The target is the antitoxin Xre/MbcA/ParS-like toxin-binding domain-containing protein from Marinobacteraceae.

Target sequence: MPDQTEPNNTGVPESGDVNFPGQQSLSELKSVVWSEALDLFEGNEKEAREWMSRNRPFLGNMAPEDMLDSHENIHRLRCFIQQIQRGVLP

Starting antibody Fv, with heavy (HC) and light (LC) chains each numbered sequentially: VH: QVQLVQSGAEVKKPGSSVKVSCKASGGSLDEFGISWVRQAPGQGLEYLGYIFSVFNLTRYNQKFKGRVTITADKSTSTAYMELSSLRSEDTAVYYCARSILTYDIDYLFAYWGQGTMVTVSS VL: DVVMTQSPLSLPVTLGQPASISCRSSQSLVDLNGDTQLYWFQQRPGQSPRRLIYKASNRSSGVPDRFSGSGSGTDFTLKISRVEAEDVGVYYCMQALQFPATFGQGTKLEIK

The predicted pose of the binder on its target:
Amino acid sequence: MPDQTEPNNTGVPESGDVNFPGQQSLSELKSVVWSEALDLFEGNEKEAREWMSRNRPFLGNMAPEDMLDSHENIHRLRCFIQQIQRGVLP
Amino acid sequence: QVQLVQSGAEVKKPGSSVKVSCKASGGSLDEFGISWVRQAPGQGLEYLGYIFSVFNLTRYNQKFKGRVTITADKSTSTAYMELSSLRSEDTAVYYCARSILTYDIDYLFAYWGQGTMVTVSS
Amino acid sequence: DVVMTQSPLSLPVTLGQPASISCRSSQSLVDLNGDTQLYWFQQRPGQSPRRLIYKASNRSSGVPDRFSGSGSGTDFTLKISRVEAEDVGVYYCMQALQFPATFGQGTKLEIK
């Protein structure tokens, strides 16, 4: 089921993933981020994708979609999404 | 000094709509979010939703989805909350509040408007 | 939605005595940064709410040091070391981990 958004349907990391024991793969975390962004926009996929594609001063002028390249950047992005979700503008 | 000044009290009939304004001074609406909270007489606080103009993002408490609309006018630094299909249980004081994060200091709901009483009666 | 439960709902206190208000959440309030998204508000009669405590234990600017917040996970406490007449009002806890933010029922503090 390679087209599912749930990362737990595969036990094999995708090519290029660097994982330590107990760490989620970049592929799994990408799925989590997209799910969280979609939830932020209440299921509006078009608005979520547009938001993910725009450079943000709050993210050092990176677009959220360009922050899916490392565990560190994904963590920063997920924290940013949580802040927006609760009504705080970092 | 940040101030949030709300529009005056309103008396409304059931089935009508109300639009409450919240004018922010001391900053641009691009720099903070505006949240809306209400309080029925003698009761607790209930969150309605918020707007982040900079992200074109508005979120609503699901309890009020379909009846509440939150908007902003950057040219006047004013946010609006409109509640439609009013019922007697919508009688409450409506507050706006703003949030900004600076360094490690969390300003979530640190600044509140004075409140706007909305009374729904026949 | 995260359910916030306060106790007691009514708190008569003698002037100069301590007061303690409990707040429990239906789930952990710790965010991805390790911060606890629990807030305390005071509402004096006829006034807008005033934030007392942010992130469980941090006093807001201008809040007297007789107010303190503590707790972690799902159990939280607001303490007033010595109640003064100006402390009369209703106290609310609020979670800000998951949208929508939700409040406890409120604790009405009165002077006996």
């Amino acid at each position: 089921m390679p087209d599912q958004t749930e990362p737990n349907n595969t036990g094999v990391p995708e090519s290029g993933d660097v994982n330590f024991p107990g760490q989620q793969s970049l592929s799994e975390l990408k799925s989590v981020v997209w799910s969280e962004a979609l939830d932020l926009f209440e299921g509006n996929e078009k608005e979520a994708r547009e938001w993910m594609s725009r450079n943000r001063p709050f993210l050092g002028n990176m677009a959220p979609e360009d922050m899916l390249d490392s565990h560190e950047n994904i963590h920063r992005l997920r924290c940013f999404i949580q802040q927006i979700q609760r009504g705080v503008l970092p | 000094q940040v101030q949030l000044v709300q529009s005056g009290a309103e008396v409304k009939k059931p089935g009508s709509s109300v639009k409450v304004s919240c004018k922010a001074s001391g900053g641009s609406l691009d720099e903070f979010g505006i949240s809306w909270v209400r309080q029925a007489p003698g009761q607790g606080l209930e969150y309605l939703g918020y707007i982040f103009s900079v992200f074109n993002l508005t979120r609503y408490n699901q309890k009020f989805k379909g009846r509440v609309t939150i908007t902003a006018d950057k040219s006047t630094s004013t946010a609006y909350m409109e509640l439609s299909s009013l019922r007697s249980e919508d009688t409450a004081v409506y507050y706006c509040a703003r949030s900004i994060l600076t360094y490690d200091i969390d300003y979530l709901f640190a600044y509140w408007g004075q409140g706007t009483m909305v009374t729904v009666s026949s | 939605d995260v359910v916030m439960t306060q106790s007691p709902l009514s708190l008569p206190v003698t002037l100069g005595q301590p007061a303690s208000i409990s707040c429990r959440s239906s789930q952990s309030l710790v965010d991805l940064n390790g911060d606890t998204q629990l807030y305390w508000f005071q509402q004096r009669p006829g006034q807008s709410p005033r934030r007392l405590i942010y992130k469980a234990s941090n006093r807001s600017s201008g809040v007297p040091d007789r107010f303190s917040g503590s707790g972690s996970g799902t159990d939280f406490t607001l303490k007033i070391s010595r109640v003064e007449a100006e402390d009369v009002g209703v106290y609310y806890c609020m979670q800000a981990l998951q949208f929508p933010a939700t409040f406890g029922q409120g604790t009405k503090l009165e002077i006996k």

Every structure and binding outcome below comes from computation rather than experiment.

## Design 1: HC R59I

The predicted affinity of HC R59I comes out behind that of the parent, here the starting Fv. In CDR-H2, R59 forms a salt bridge with target D39 and rests against target L40. Isoleucine cannot be placed reliably, and losing the charge pair is a likely cause.

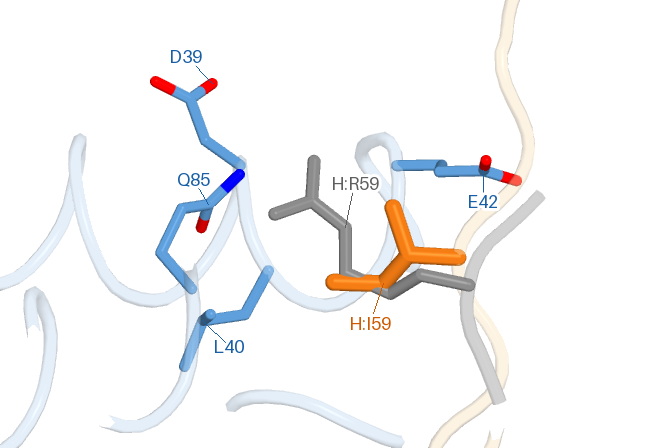
HC R59I near target D39 and L40, with the old side chain gray, the new one orange and target residues blue. Each close-up shows one of several predicted models, with close polar atoms joined by dashes; only those that persist from model to model count as bonds in the text.

## Design 2: HC F55V, LC F99L

Compared with the parent, HC F55V with LC F99L shows a predicted loss of affinity. The HC F55 ring lies against target W51, R56, I84 and L89, whereas valine only grazes R56. LC position 99 brushes target Q85 either way, so the lost HC packing is the likelier cause.

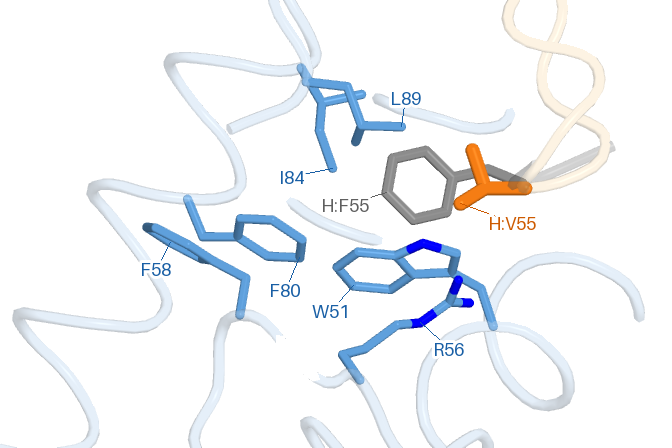
HC F55V among target W51, R56, I84 and L89.

## Design 3: LC D31R, LC A96Q

With LC D31R and A96Q in place, the Fv is expected to bind worse. In CDR-L1, arginine hydrogen-bonds to the target C79 backbone but replaces a salt bridge to target R86 with a nearby like charge. In CDR-L3, Q96 reaches target V88 and L89. The pose shifts, and HC F52 and F55 lose contact with target L89. Repulsion and crowding may both contribute.

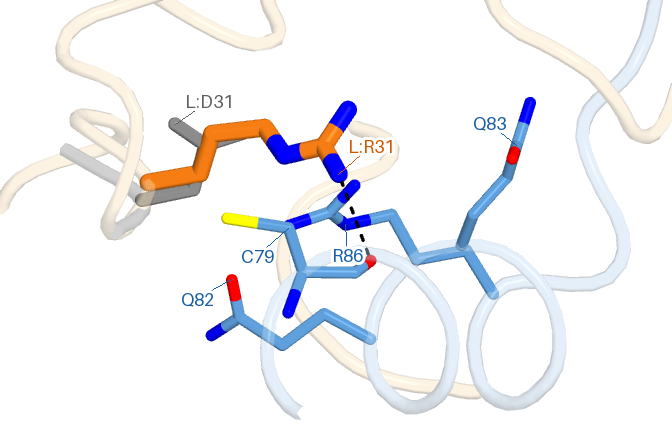
LC D31R beside target C79 and R86.

## Design 4: HC D30S, HC E31L

The modelled affinity of HC D30S with E31L comes out about even with the parent's. Both original CDR-H1 residues only skim target L89; leucine still does, while serine makes no stable contact. HC L101 loses its backbone hydrogen bond to target L89 at no evident cost.

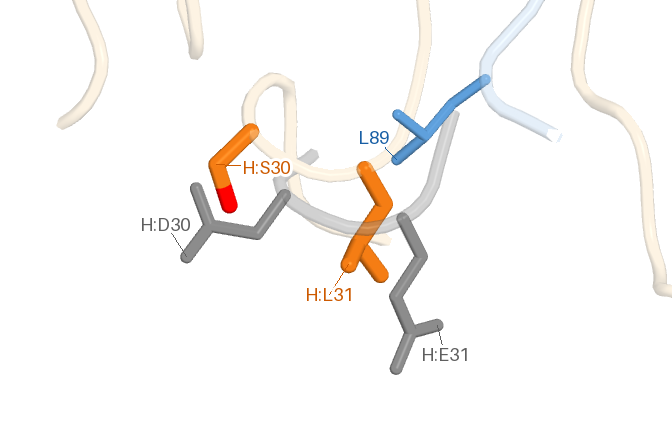
HC D30S and E31L near target L89.

## Design 5: LC D31N

Relative to the parent, LC D31N shows little change in predicted affinity. Asparagine gives up the salt bridge to target R86 and only brushes target Q82 and Q83. However, R86 gains a salt bridge from HC D106 and a hydrogen bond from LC Y39, which may compensate.

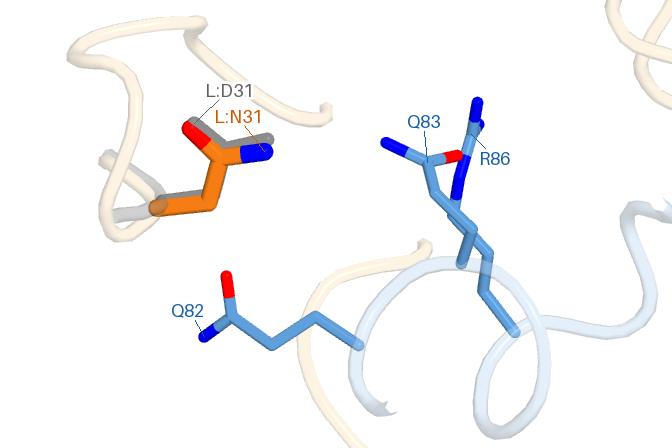
LC D31N with target Q82, Q83 and R86.

## Design 6: HC L57K, LC L97D

With HC L57K and LC L97D, predicted binding is weaker. HC L57 sits against target L40 and F41, while LC L97 grazes target Q85. Neither replacement can be positioned with confidence. Lysine's charge probably suits the nonpolar patch poorly, though the two effects are not separated.

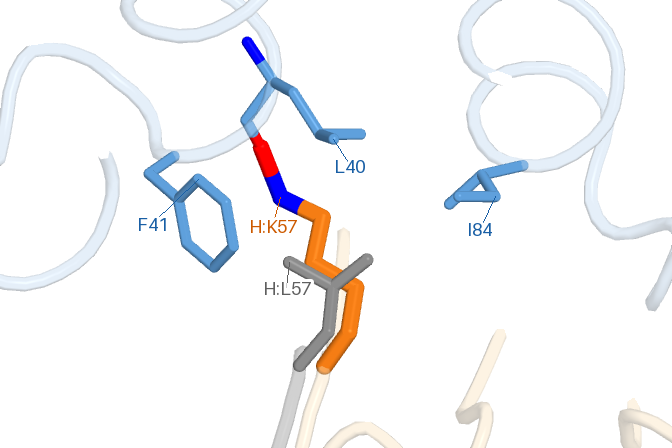
HC L57K near target L40, F41 and I84.

## Design 7: HC V54Y, LC D31I

In computed affinity, HC V54Y with LC D31I falls behind the parent. Tyrosine trades valine's packing against target L89 for glancing contacts. Isoleucine meets target Q82 but cannot keep the salt bridge to target R86, and LC N33 leaves target C79. Either mutation could be responsible.

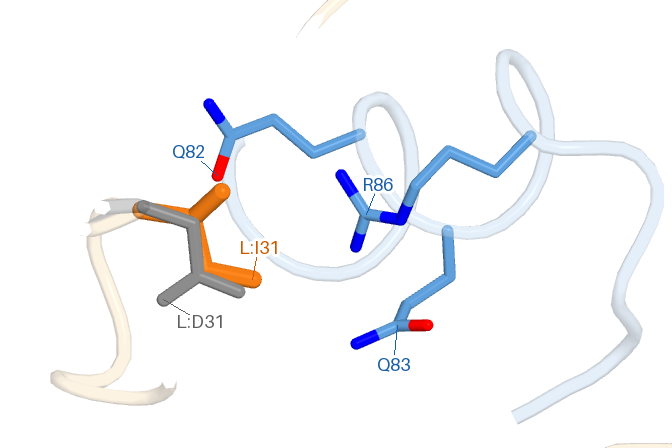
LC D31I beside target Q82 and R86.

## Design 8: LC N33D

Against the parent, LC N33D shows essentially unchanged predicted affinity. The similarly sized side chains both rest on target C79, and the added charge appears tolerated. The backbone hydrogen bond between HC L101 and target L89 again disappears without a clear penalty.

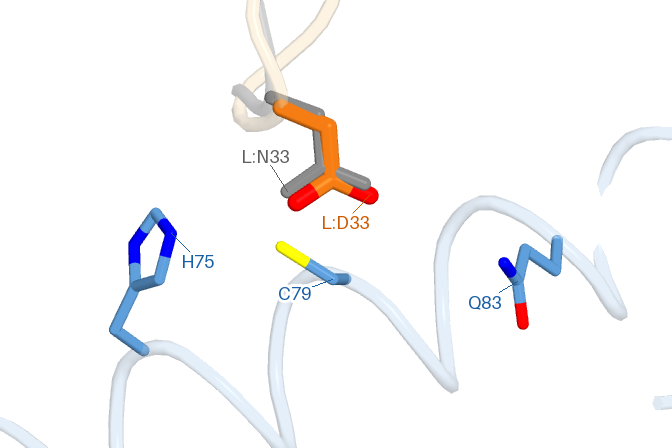
LC N33D near target H75, C79 and Q83.

## Design 9: HC F55V, LC L32T

With HC F55V and LC L32T, the Fv is predicted to bind far worse. LC L32 lies along target R78 and Q82, its backbone hydrogen-bonding to Q82. Neither new residue is placed reliably. The drop exceeds that of design 2, suggesting that shrinking hydrophobic contacts on both chains compounds the damage.

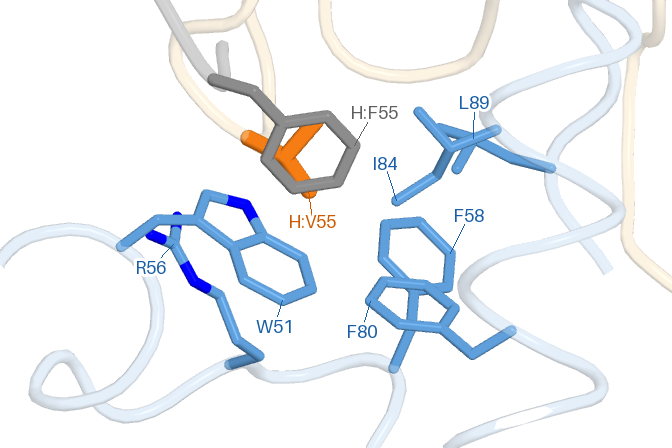
HC F55V with target W51, R56, I84 and L89.

## Design 10: HC L101Y

The predicted affinity of HC L101Y comes out ahead of the parent's. In CDR-H3, leucine contacts target V88 and P90 and shares a backbone hydrogen bond with target L89. Tyrosine instead packs against L89 and P90, where a flat ring may suit the target's nonpolar C-terminus. This design becomes the parent.

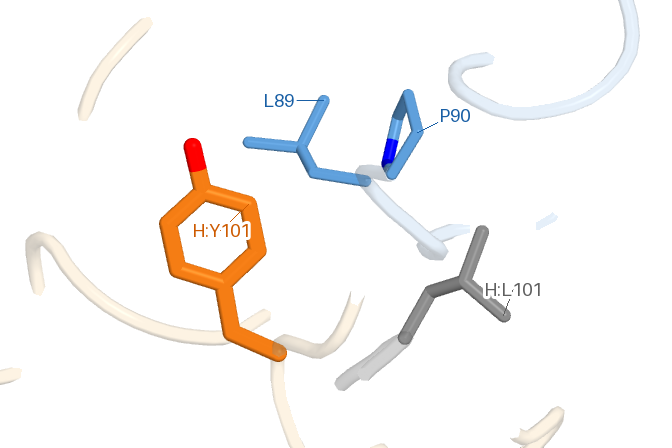
HC L101Y by target L89 and P90, with the old binder laid onto the new pose.

## Design 11: HC L57R, HC Y103E

Compared with the new parent, HC L57R with Y103E shows a large predicted loss of affinity. Charges replace the leucine on target L40 and F41 and the CDR-H3 tyrosine on target F58. Lost hydrophobic packing is a plausible cause, but the new geometry is too uncertain to read.

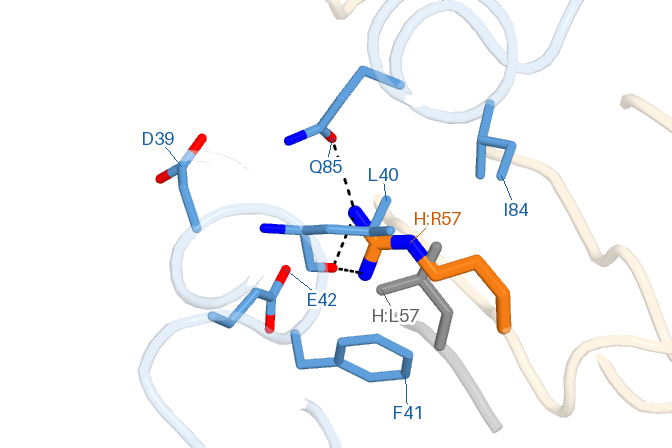
HC L57R near target L40 and F41.

## Design 12: HC L57K, LC L32I

With HC L57K and LC L32I, modelled binding is far weaker, and neither residue has a dependable position. Lysine again brings charge to the site facing target L40 and F41. Isoleucine stays hydrophobic but branches nearer the backbone, which may spoil the fit along target R78 and Q82.

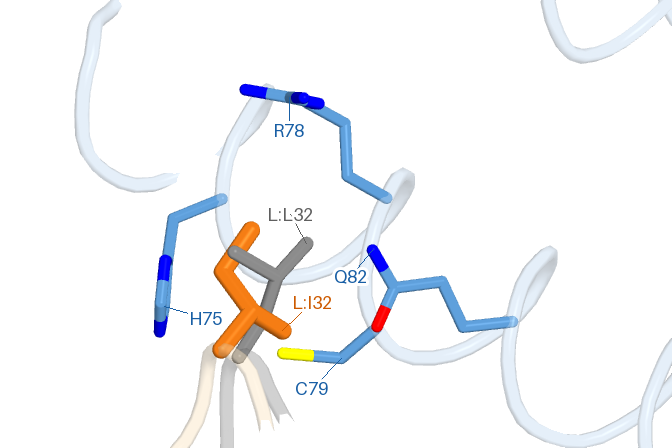
LC L32I beside target R78 and Q82.

## Design 13: HC F52M, HC Y103E

In predicted affinity, HC F52M with Y103E moves ahead of the parent. Flexible methionine keeps the ring's contacts with target I84, G87 and L89 and adds V88. Glutamate gives up target F58 and finds no lasting partner, while HC R59 gains a hydrogen bond to the target L40 backbone. Neither mutation can be credited alone, and both carry forward. Tolerance of Y103E here points to L57R as the main problem in design 11.

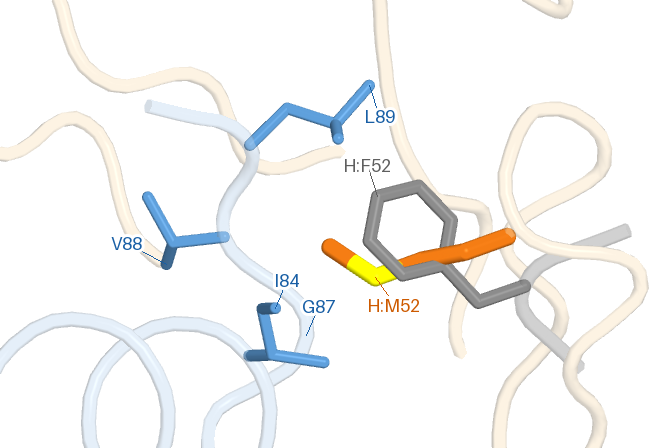
HC F52M among target I84, G87, V88 and L89.

## Design 14: LC F99H

Compared with the parent, LC F99H shows no clear change in computed affinity. Histidine in CDR-L3 settles against target Q85, which phenylalanine only grazes. The closer contact brings no evident benefit and is not kept.

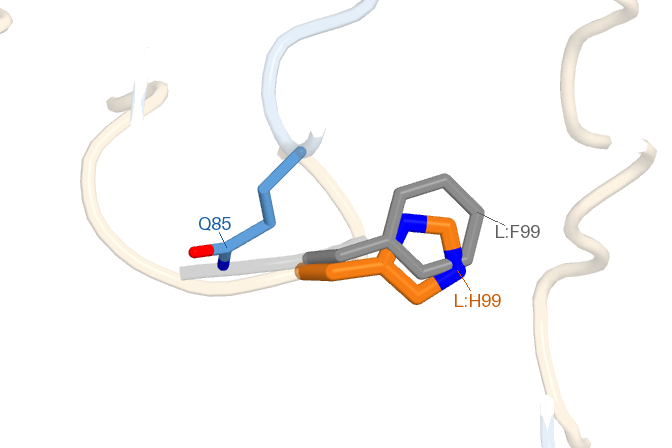
LC F99H next to target Q85.

## Design 15: HC Y50F, HC L57R

With HC Y50F and L57R, the Fv is expected to bind far worse. Phenylalanine lacks the hydroxyl that bonds to the target I84 backbone. Arginine leaves target L40 and F41 to hydrogen-bond with target Q85. HC F55 also loses target W51, and HC R59 its bonds to the target backbone, suggesting wider disruption of CDR-H2.

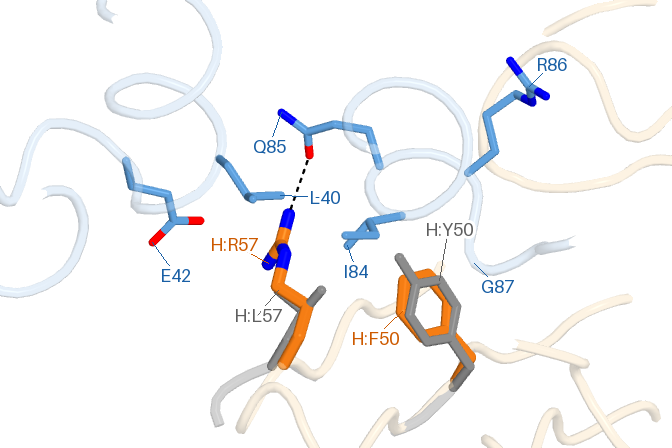
HC Y50F and L57R near target L40, I84 and Q85, with the old binder laid onto the new pose.

## Design 16: HC I100L

The modelled affinity of HC I100L is about level with the parent's. Both isomers only skim target V88 and L89, so branching probably matters little here. The parent keeps isoleucine.

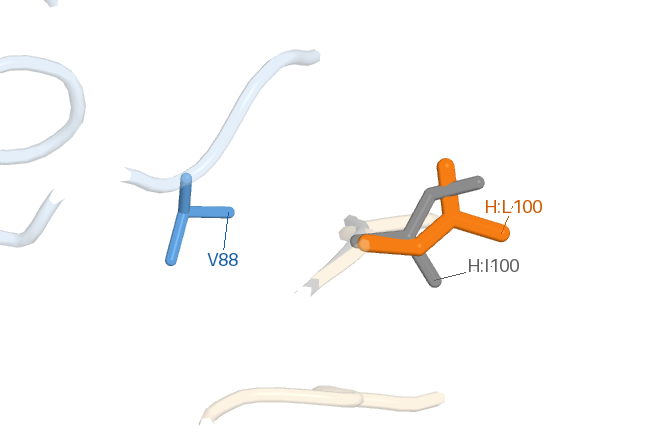
HC I100L near target V88.

## Design 17: HC Y101D

Relative to the parent, HC Y101D shows about the same predicted affinity. In this parent, tyrosine contacts target V88 and P90 and shares a backbone hydrogen bond with target L89; aspartate merely brushes L89. The contacts do not explain why this costs so little. Tyrosine stays.

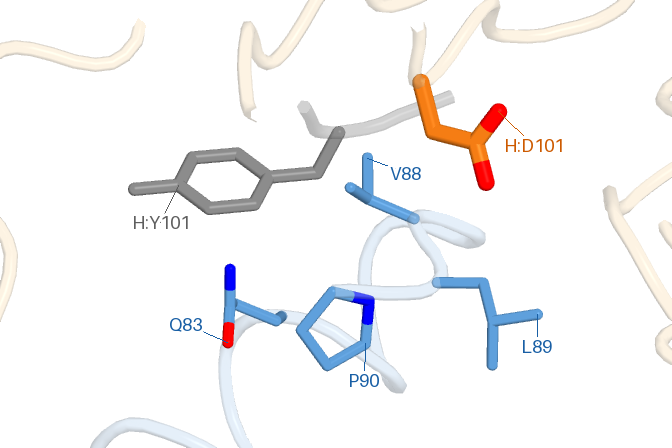
HC Y101D with target V88, L89 and P90.

## Design 18: HC M52I

With HC M52I in place, the Fv is predicted to bind better. Isoleucine keeps target G87 and L89 but drops I84 and V88, and HC R59 loses its bonds to the target backbone. Meanwhile HC F55 gains target F58 and P90, and HC N56 hydrogen-bonds to target E47, so the benefit may come from how the loop settles. The mutation is kept.

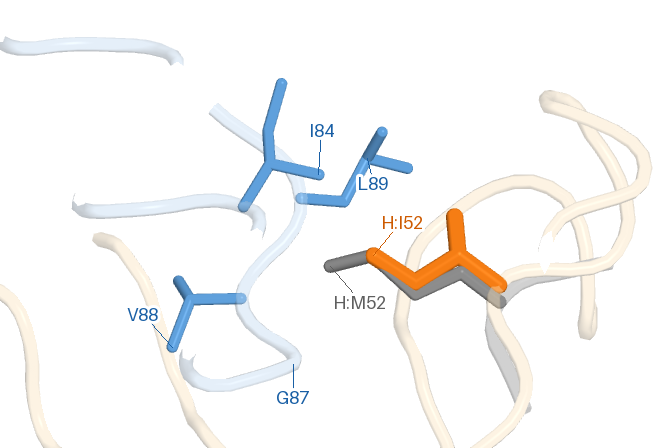
HC M52I among target I84, G87, V88 and L89.

## What the predictions favor

Design 18 is the best overall, with a confidently modelled interface and far better predicted binding than the start. It differs from the start by HC F52I, L101Y and Y103E.

Final sequence: VH: QVQLVQSGAEVKKPGSSVKVSCKASGGSLDEFGISWVRQAPGQGLEYLGYIISVFNLTRYNQKFKGRVTITADKSTSTAYMELSSLRSEDTAVYYCARSIYTEDIDYLFAYWGQGTMVTVSS VL: DVVMTQSPLSLPVTLGQPASISCRSSQSLVDLNGDTQLYWFQQRPGQSPRRLIYKASNRSSGVPDRFSGSGSGTDFTLKISRVEAEDVGVYYCMQALQFPATFGQGTKLEIK

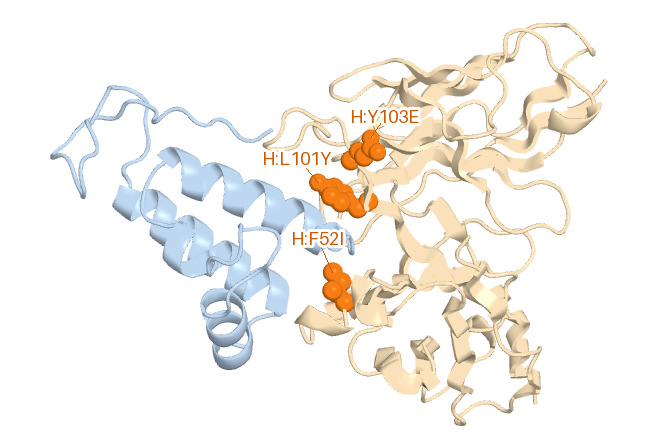
The final complex, with the target pale blue, the binder pale orange and side chains that differ from the start as orange spheres.

The predictions favor a largely hydrophobic CDR-H2: an aromatic ring at HC 55 against target W51, I84 and L89, leucine at HC 57 on target L40 and F41, and isoleucine at HC 52 beside target G87 and L89. Polar contacts complete the loop, with the HC Y50 hydroxyl bonding to the target backbone and HC R59 pairing with target D39.

Elsewhere, they favor leucine at LC 32 along target R78 and Q82, and acidic or polar partners for target R86, such as HC D106 and aspartate or asparagine at LC 31. Tyrosine improves on leucine at HC 101, although aspartate does about as well in a later parent. The peripheral positions HC 30, 31 and 100 and LC 33 and 99 tolerate the changes tested.

The predictions argue against removing HC R59. With less certainty, because these mutations come in pairs, they also disfavor positive charge at HC 57 or LC 31, a small residue at HC 55, β-branching at LC 32 and loss of the HC Y50 hydroxyl.